# A minibinder against a thioredoxin family protein

We start with a 65-residue minibinder, rich in glutamate and phenylalanine, that cannot be placed on its target with any confidence. That target is a thioredoxin family protein. Every structure here, and every effect on binding, comes from computation rather than experiment.

The target sequence: MKKSFLITLIIIGGIVTAYAQDAAPKIYNPAADAKADVKAAVSKAEKEGKHVMLQIGGNWCGWCLRFNKMVTEDKQLDSTLNANYVIYHLNYSKENKNEAVLAGLGYPQRFGFPVFVILDGKGNRLHTQNSAYLEQDKSYSKEKVMEFFKQWSPKALDPKSYTGK

The starting binder: QEEEIEEFMEFFMTDEYTEEERKEFKEYFKEKFPGGDFSTAEMREVSDEFFMKLLEREEEEERRR

Folding the sequences together gives this model.
């Protein structure tokens, strides 16, 4: 009967229409439970043989948005980043400064924003990167960003990479 | 030079800022660089300082409530 097919289409169409009318989510979510999200990212990184990259900043931060745009739109940076890291955008904003989480990370906000914290698959803090060292000409240097991604990758910290054989 | 300041304003001042905050930043930036010459490092330093001033102001206002 055509009636059952029409009802199904209306429900699916209605759900899709309502979903499609919502604004796209911002990169950072001030309402997120950052402690839980970091824990989940660490667990995923362990399963996938990756590290975690915490990209700390906020939607207020033009440098943070520019960094994200560069690394998601450049195919080489995007490929290298996602091959080696589970990425989490950790919010710092007027609405939520995530003070307890950032204290546990060694107060990375002292470097300004964005700031990047690298964790291994067990949650150990490996590195904190001041993004100023990645800058060039009012933006970011692709070469410096690529070096940063490779320098803290699982392979870069694997002793097997340095045995020569 | 005014054109370079406007380009930086559009880059740095995301849609999370009010018009009052945008005007305040523009004045702050002009005070720091009255000749209109500035480096990338200076731009970053001044923008970070401005954001930290906004956070401090909000914290002071919360304490007064």

All mutations are in the binder, and each mutant is made from the best design so far and compared with it.

## Helix 3 and the first loop

Our first mutant has tyrosine in place of Phe51 and glutamine in place of Glu59, both on helix 3, with no reliable earlier contacts to describe. It ranks better, and both mutations stay. A pose emerges: Tyr51 lies against target Trp60, Ser93 and Lys94 and hydrogen-bonds to the Lys94 backbone, while Gln59 only grazes target Lys97. The tyrosine looks the likelier contributor, though the two changes arrive together.

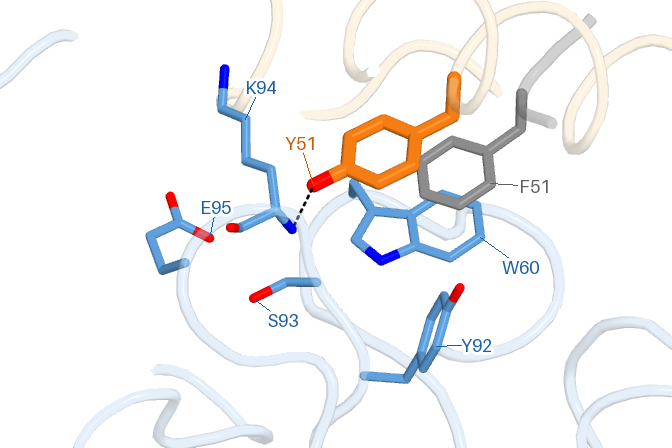
Tyrosine (orange) in place of Phe51 (gray), with target residues including Trp60, Ser93 and Lys94 in blue. These views use one predicted model apiece and draw its polar contacts as dashes; only those that persist from model to model count as bonds in the text.

Next come tyrosine in place of Phe8, on helix 1, and tryptophan in place of Thr40, on helix 3. Phe8 has no lasting target contact; Thr40 touches target Trp63, Glu135 and Lys138 and hydrogen-bonds to the Lys138 backbone. The ranking hardly moves, so neither is kept. Tyr8 brushes Trp63, and Trp40 rests on Lys138 without the hydrogen bond. That lysine trades its salt bridge from binder Glu4 to Glu7, so gains and losses may cancel.

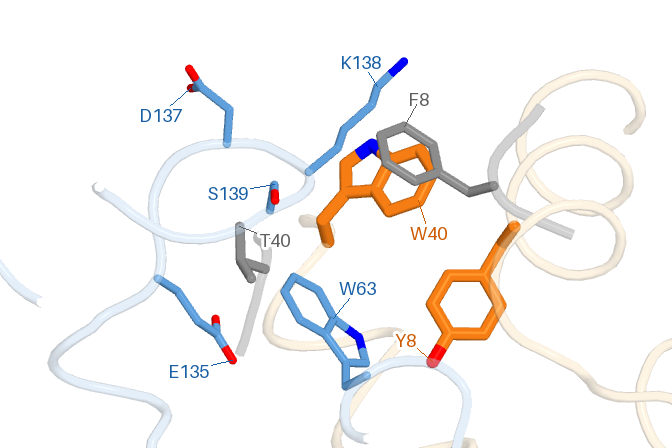
Tryptophan in place of Thr40 and tyrosine in place of Phe8, with target Trp63, Glu135 and Lys138.

Now put tryptophan in place of Glu16, Thr40 and Met43. Glu16, in the first loop, forms a salt bridge with target Lys26 and lies against Asn59 and Trp60, near the like-charged Glu95. Thr40 and Met43 both touch target Lys138. This mutant ranks worse and is dropped. With no dependable pose, we can only suspect the lost charge pair or the added bulk.

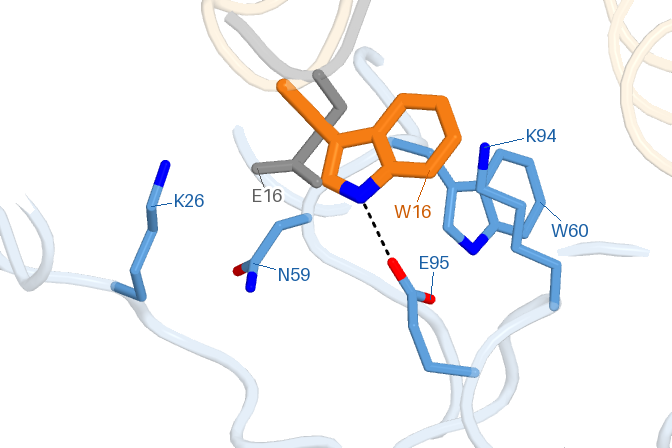
Tryptophan in place of Glu16, with target Lys26, Asn59, Trp60 and Glu95.

## The surface around target Phe113 and Glu135

Take leucine in place of Glu19 and asparagine in place of Asp48. Glu19, on helix 2, makes no consistent target contact, while Asp48, on helix 3, hydrogen-bonds to the backbone of target Phe113. The pair ranks better and is carried forward. Leu19 stays out of the interface; Asn48 keeps the bond and adds packing against target Trp60 and Phe113. A neutral amide is plausibly easier to bury among aromatic rings than a carboxylate, although Leu19 could help indirectly.

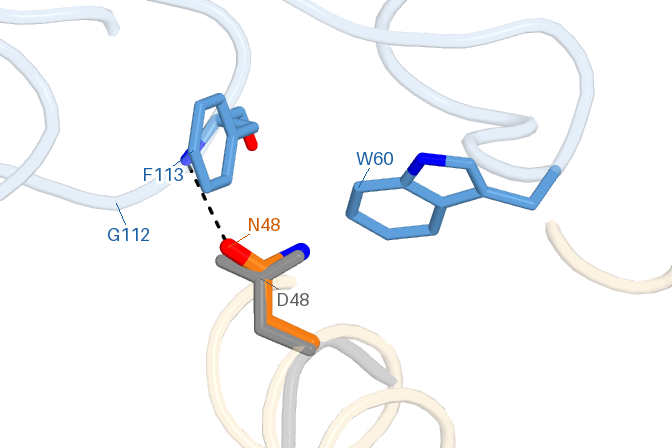
Asparagine in place of Asp48, with target Trp60, Gly112 and Phe113.

What about methionine in place of Arg44, with isoleucine in place of that new Asn48? Arg44 lies against target Trp63, Ser131 and Ala132 and forms a salt bridge with Glu135. The result ranks far worse, and we leave it. No convincing pose remains, perhaps because these hydrophobic side chains can supply neither the salt bridge nor the hydrogen bond to Phe113.

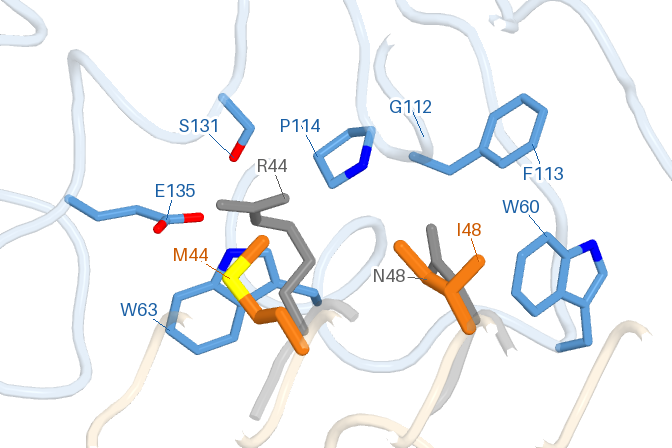
Methionine in place of Arg44 and isoleucine in place of Asn48, laid onto the earlier design's pose, with target Trp63, Phe113 and Glu135.

Isoleucine in place of Arg44, alone, changes the same partner of target Glu135. It ranks worse, so arginine stays. Ile44 touches only target Trp63, and binder Thr40 shifts its hydrogen bond from the backbone of target Lys138 to that of Asp137. Position 44 appears to need reach and positive charge as well as packing.

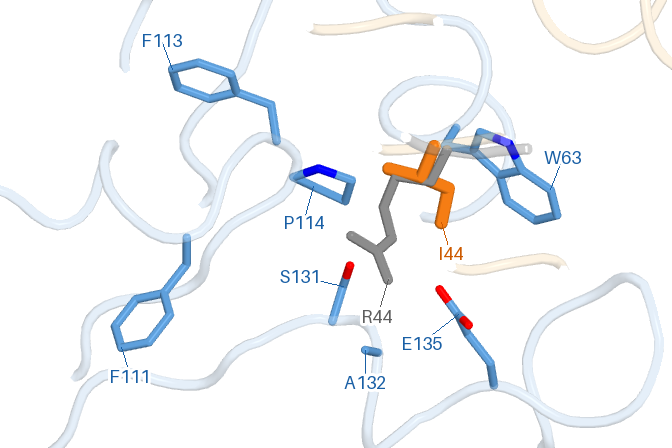
Isoleucine in place of Arg44, with target Trp63, Ser131, Ala132 and Glu135.

## Helix 1 and the loop that follows

On helix 1, consider glutamate in place of Phe11 and leucine in place of Phe12. Both rings touch target Trp63, and Phe11 also meets Arg66. The mutant ranks about the same and is not adopted. Leu12 still contacts Trp63, while Glu11 forms a salt bridge with Arg66 that may offset the lost aromatic packing.

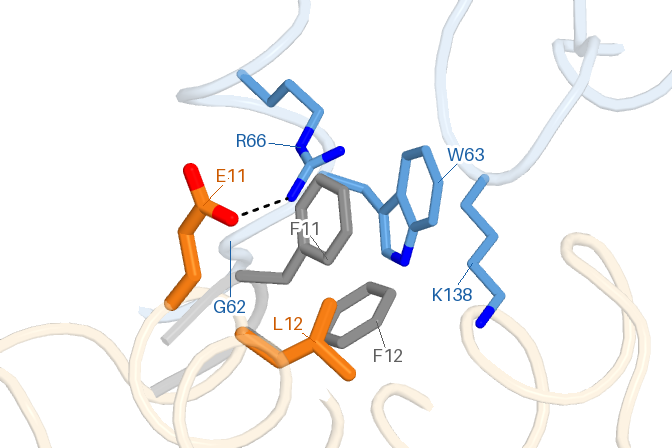
Leucine in place of Phe12 and glutamate in place of Phe11, with target Trp63 and Arg66.

Then we have asparagine in place of Phe12, changing just one of those rings beside target Trp63. This ranks better and becomes the best design so far. Asn12 hydrogen-bonds to Trp63. Binder Thr14 takes over from Tyr17 in bonding to the backbone of target Trp60, and binder Met52 gains packing against that tryptophan. The benefit may come from both the new polar contact and a resettled loop.

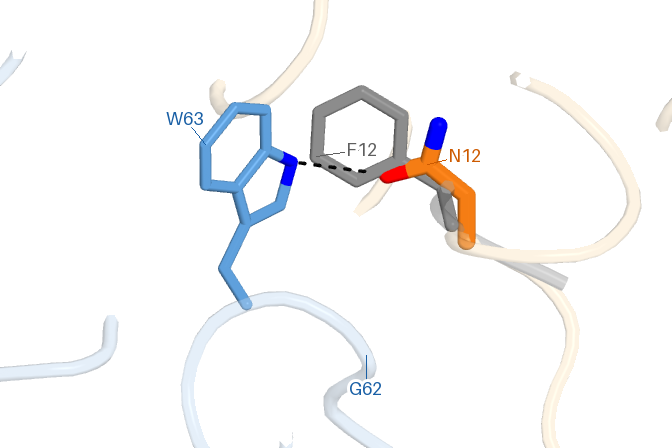
Asparagine in place of Phe12, with target Gly62 and Trp63.

The next mutant has tyrosine in place of Thr14. This loop threonine hydrogen-bonds to the backbones of target Asn59 and Trp60 and nestles against Trp60 and Leu65. It ranks far worse as tyrosine, and Thr14 remains. The pose becomes uncertain; a long aromatic side chain probably cannot put its hydroxyl where the compact threonine does.

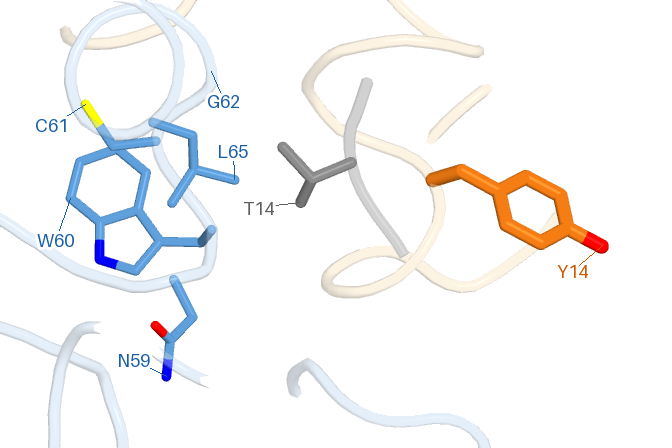
Tyrosine in place of Thr14, with target Asn59, Trp60 and Leu65.

Four mutations now come together: glutamine in place of Phe8 and Glu16, and leucine in place of Asn12 and Tyr51. Phe8 has no regular partner, but Asn12 bonds to target Trp63, Glu16 pairs with target Lys26, and Tyr51 bonds to the target Lys94 backbone. The combination ranks far worse and is discarded. It cannot be placed reliably. Losing those polar interactions together is a likely cause, but we cannot single one out.

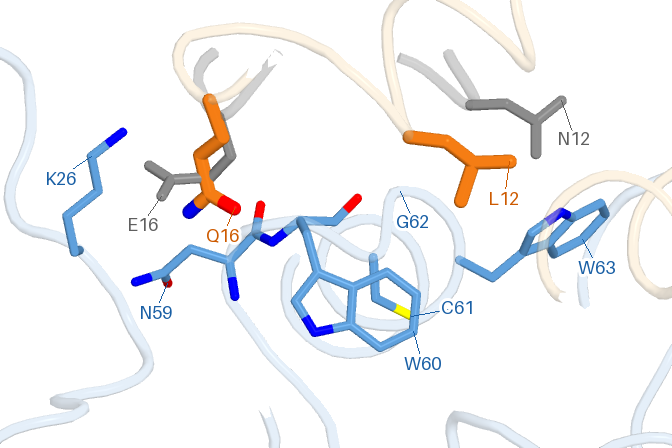
Glutamine in place of Glu16 and leucine in place of Asn12, laid onto the earlier design's pose, with target Lys26, Trp60 and Trp63.

## Along the face of helix 3

Leu55 lies against target Lys94 and Lys97. With glutamine in place of Leu55, the ranking is essentially unchanged, and leucine stays. Gln55 keeps the Lys94 contact, loses Lys97 and hydrogen-bonds to target Tyr92, apparently an even trade.

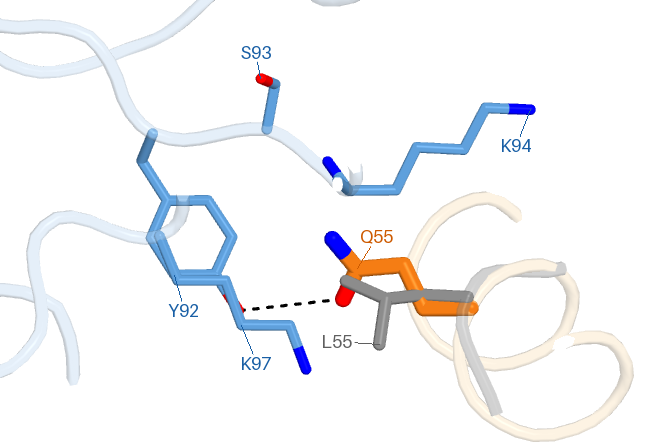
Glutamine in place of Leu55, with target Tyr92, Lys94 and Lys97.

Now combine tyrosine in place of Phe8, glutamate in place of Phe11 and lysine in place of Arg44. Phe8 is still unengaged, Phe11 leans on target Arg66, and Arg44 contacts target Trp63, Ala132 and Glu135. This mutant ranks worse and is set aside. Tyr8 skims Trp63, and the Glu11 backbone bonds to Arg66. Lys44 preserves the salt bridge and adds a hydrogen bond to target Ser131, but binder Thr14 and Thr40 lose their bonds to the backbones of target Trp60 and Lys138, respectively. Lysine may seat the binder differently, though its effect is not isolated.

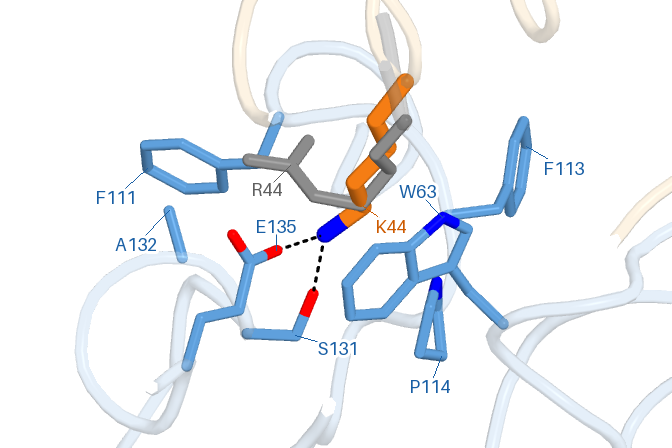
Lysine in place of Arg44, with target Trp63, Ser131 and Glu135.

Another mutant carries tyrosine in place of Phe8, lysine in place of the loop residue Pro34, serine in place of Ala41 and glutamine in place of Glu58. The first two positions lack steady contacts; Ala41 just reaches target Glu135, and Glu58 rests against target Lys94. It ranks better, and all four are retained. Tyr8 and Lys34 remain unengaged. Ser41 hydrogen-bonds to Glu135 through both side chain and backbone, and Gln58 adds a bond to the Lys94 backbone. These bonds near opposite ends of helix 3 may outweigh some packing lost by binder Arg44 and Asn48.

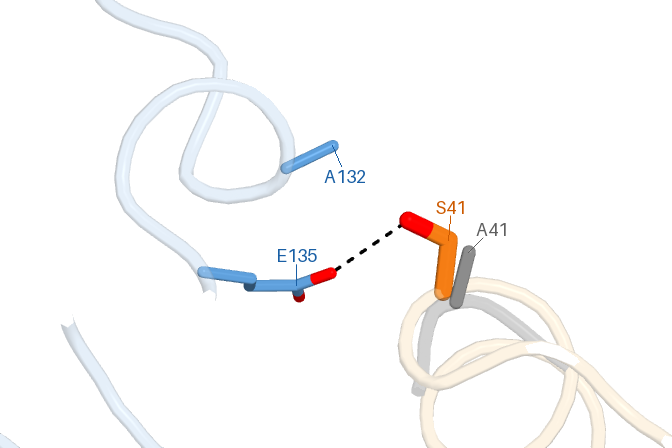
Serine in place of Ala41, with target Ala132 and Glu135.

Lysine in place of Arg44 returns, now with phenylalanine in place of Met52. Arg44 holds target Trp63 and Glu135, while Met52 fits among target Trp60, Tyr92 and Phe113. The pair ranks far worse, and neither survives. Lys44 again keeps the salt bridge and bonds to target Ser131. Phe52 misses Trp60, and binder Thr14, Leu55 and Gln58 each lose some packing. That suggests a looser fit, though the contacts hardly explain so large a drop.

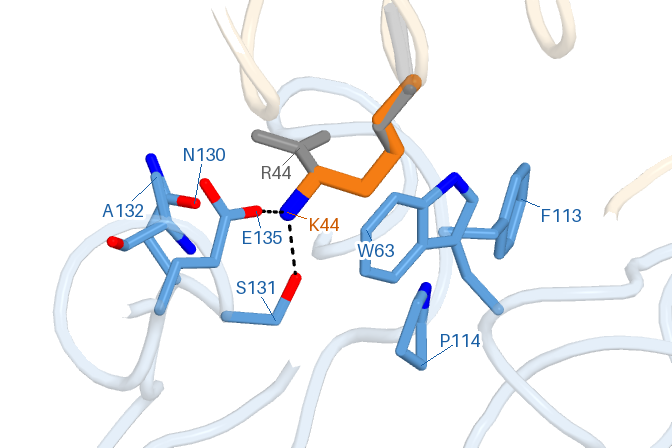
Lysine in place of Arg44, with target Trp63, Phe113, Ser131 and Glu135.

## The flanks of the interface

Suppose phenylalanine in place of Met52, in that same aromatic patch, comes instead with tryptophan in place of Thr40, which contacts target Trp63, Glu135 and Lys138. This ranks about level with the best design so far, which stands. Phe52 again touches only target Tyr92 and Phe113, and Trp40 lies against Trp63 and Lys138. Since Phe52 is tolerated here, suspicion for the previous result falls more on Lys44, unless Trp40 is compensating.

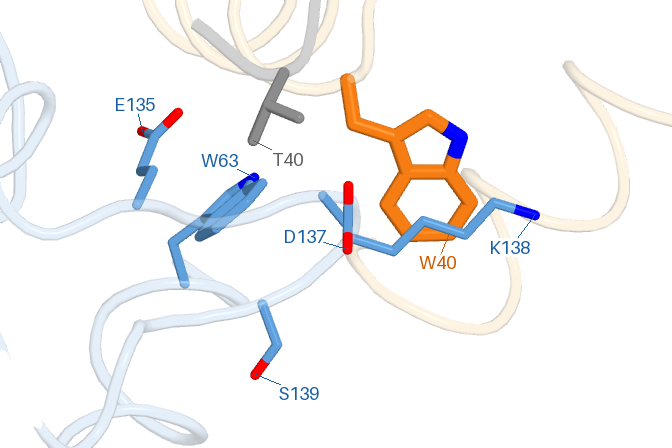
Tryptophan in place of Thr40, with target Trp63, Glu135 and Lys138.

Next we have glutamate in place of Phe11 and phenylalanine in place of Tyr51. Phe11 touches target Trp63 and Arg66; Tyr51 meets target Trp60, Ser93 and Lys94, bonding to the lysine's backbone. The mutant ranks worse and is not kept. Glu11 scarcely reaches Arg66. Phe51 retains the packing but loses the hydrogen bond, and binder Met52 and Leu55 give up some contact. The missing hydroxyl is a plausible cause, though Glu11 may share the blame.

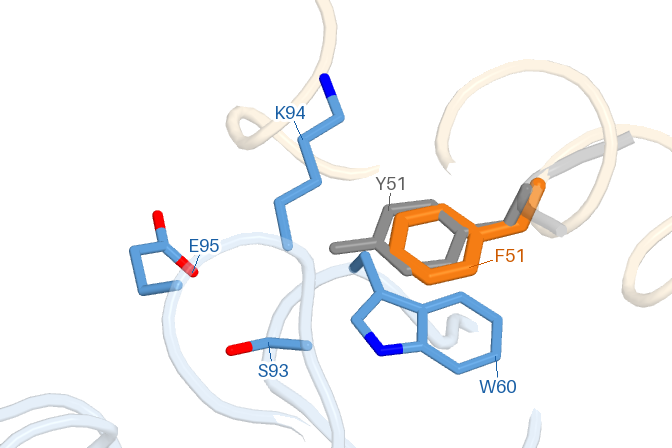
Phenylalanine in place of Tyr51, with target Trp60, Ser93 and Lys94.

Now take glutamate in place of Phe11, tryptophan in place of Thr40 and aspartate in place of Gln59. Phe11 and Thr40 both touch target Trp63, with Phe11 also on Arg66 and Thr40 on Glu135 and Lys138; Gln59 only brushes target Lys97. This mutant ranks better, and all three stay. Asp59 forms a salt bridge with Lys97, Trp40 rests on Trp63 and Lys138, and Glu11 grazes Arg66. Binder Asn12 exchanges its Trp63 bond for bonds to target Gly62 and Arg66. The new salt bridge is an attractive explanation, but no mutant tests it alone.

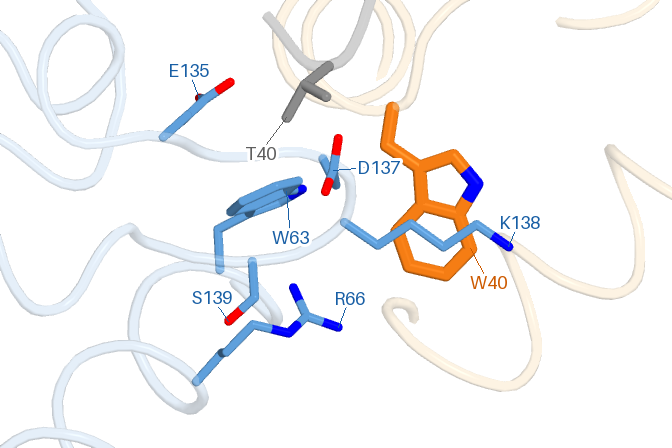
Tryptophan in place of Thr40, with target Trp63, Arg66 and Lys138.

## The interface as a whole

That mutant is the best design overall. It ranks far better than the start, and its interface is predicted with confidence.

The final sequence: QEEEIEEYMEENMTDEYTLEERKEFKEYFKEKFKGGDFSWSEMREVSNEFYMKLLERQDEEERRR

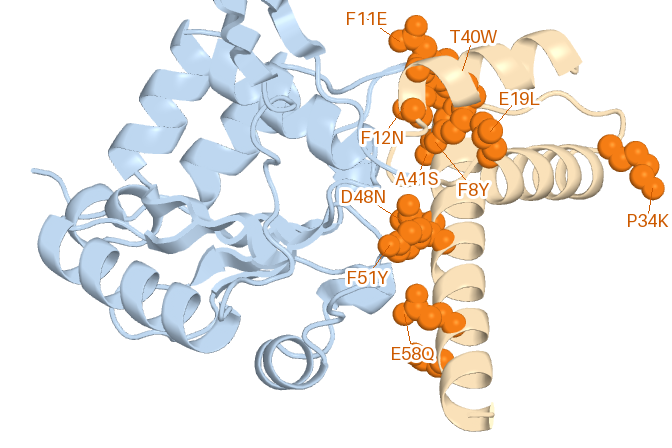
The final complex, with the target pale blue, the binder pale orange and side chains that differ from the start as orange spheres.

So what does this target want? The predictions favor a helix laid across its aromatic residues Trp60, Trp63 and Phe113, secured by well-placed polar groups. On the binder, that means arginine at 44 to pair with target Glu135, and a small hydrogen-bonding residue at 41 beside it. It means a neutral amide at 48 for the target Phe113 backbone, and tyrosine at 51, offering a ring to target Trp60 and a hydroxyl to the Lys94 backbone. Farther along, the favored design has an amide at 58 and an acid at 59, facing target Lys94 and Lys97. Several of these preferences rest on combined mutations.

On helix 1 and its loop, the predictions favor compact polar residues, asparagine at 12 and threonine at 14, and probably an acid at 16 for target Lys26. Binder positions 8, 11, 40 and 55 appear more forgiving. The changes to avoid are bulky aromatics in that loop, hydrophobic replacements for the polar groups at 44, 48 and 51, and probably even lysine at 44, where keeping the charge does not seem to be enough.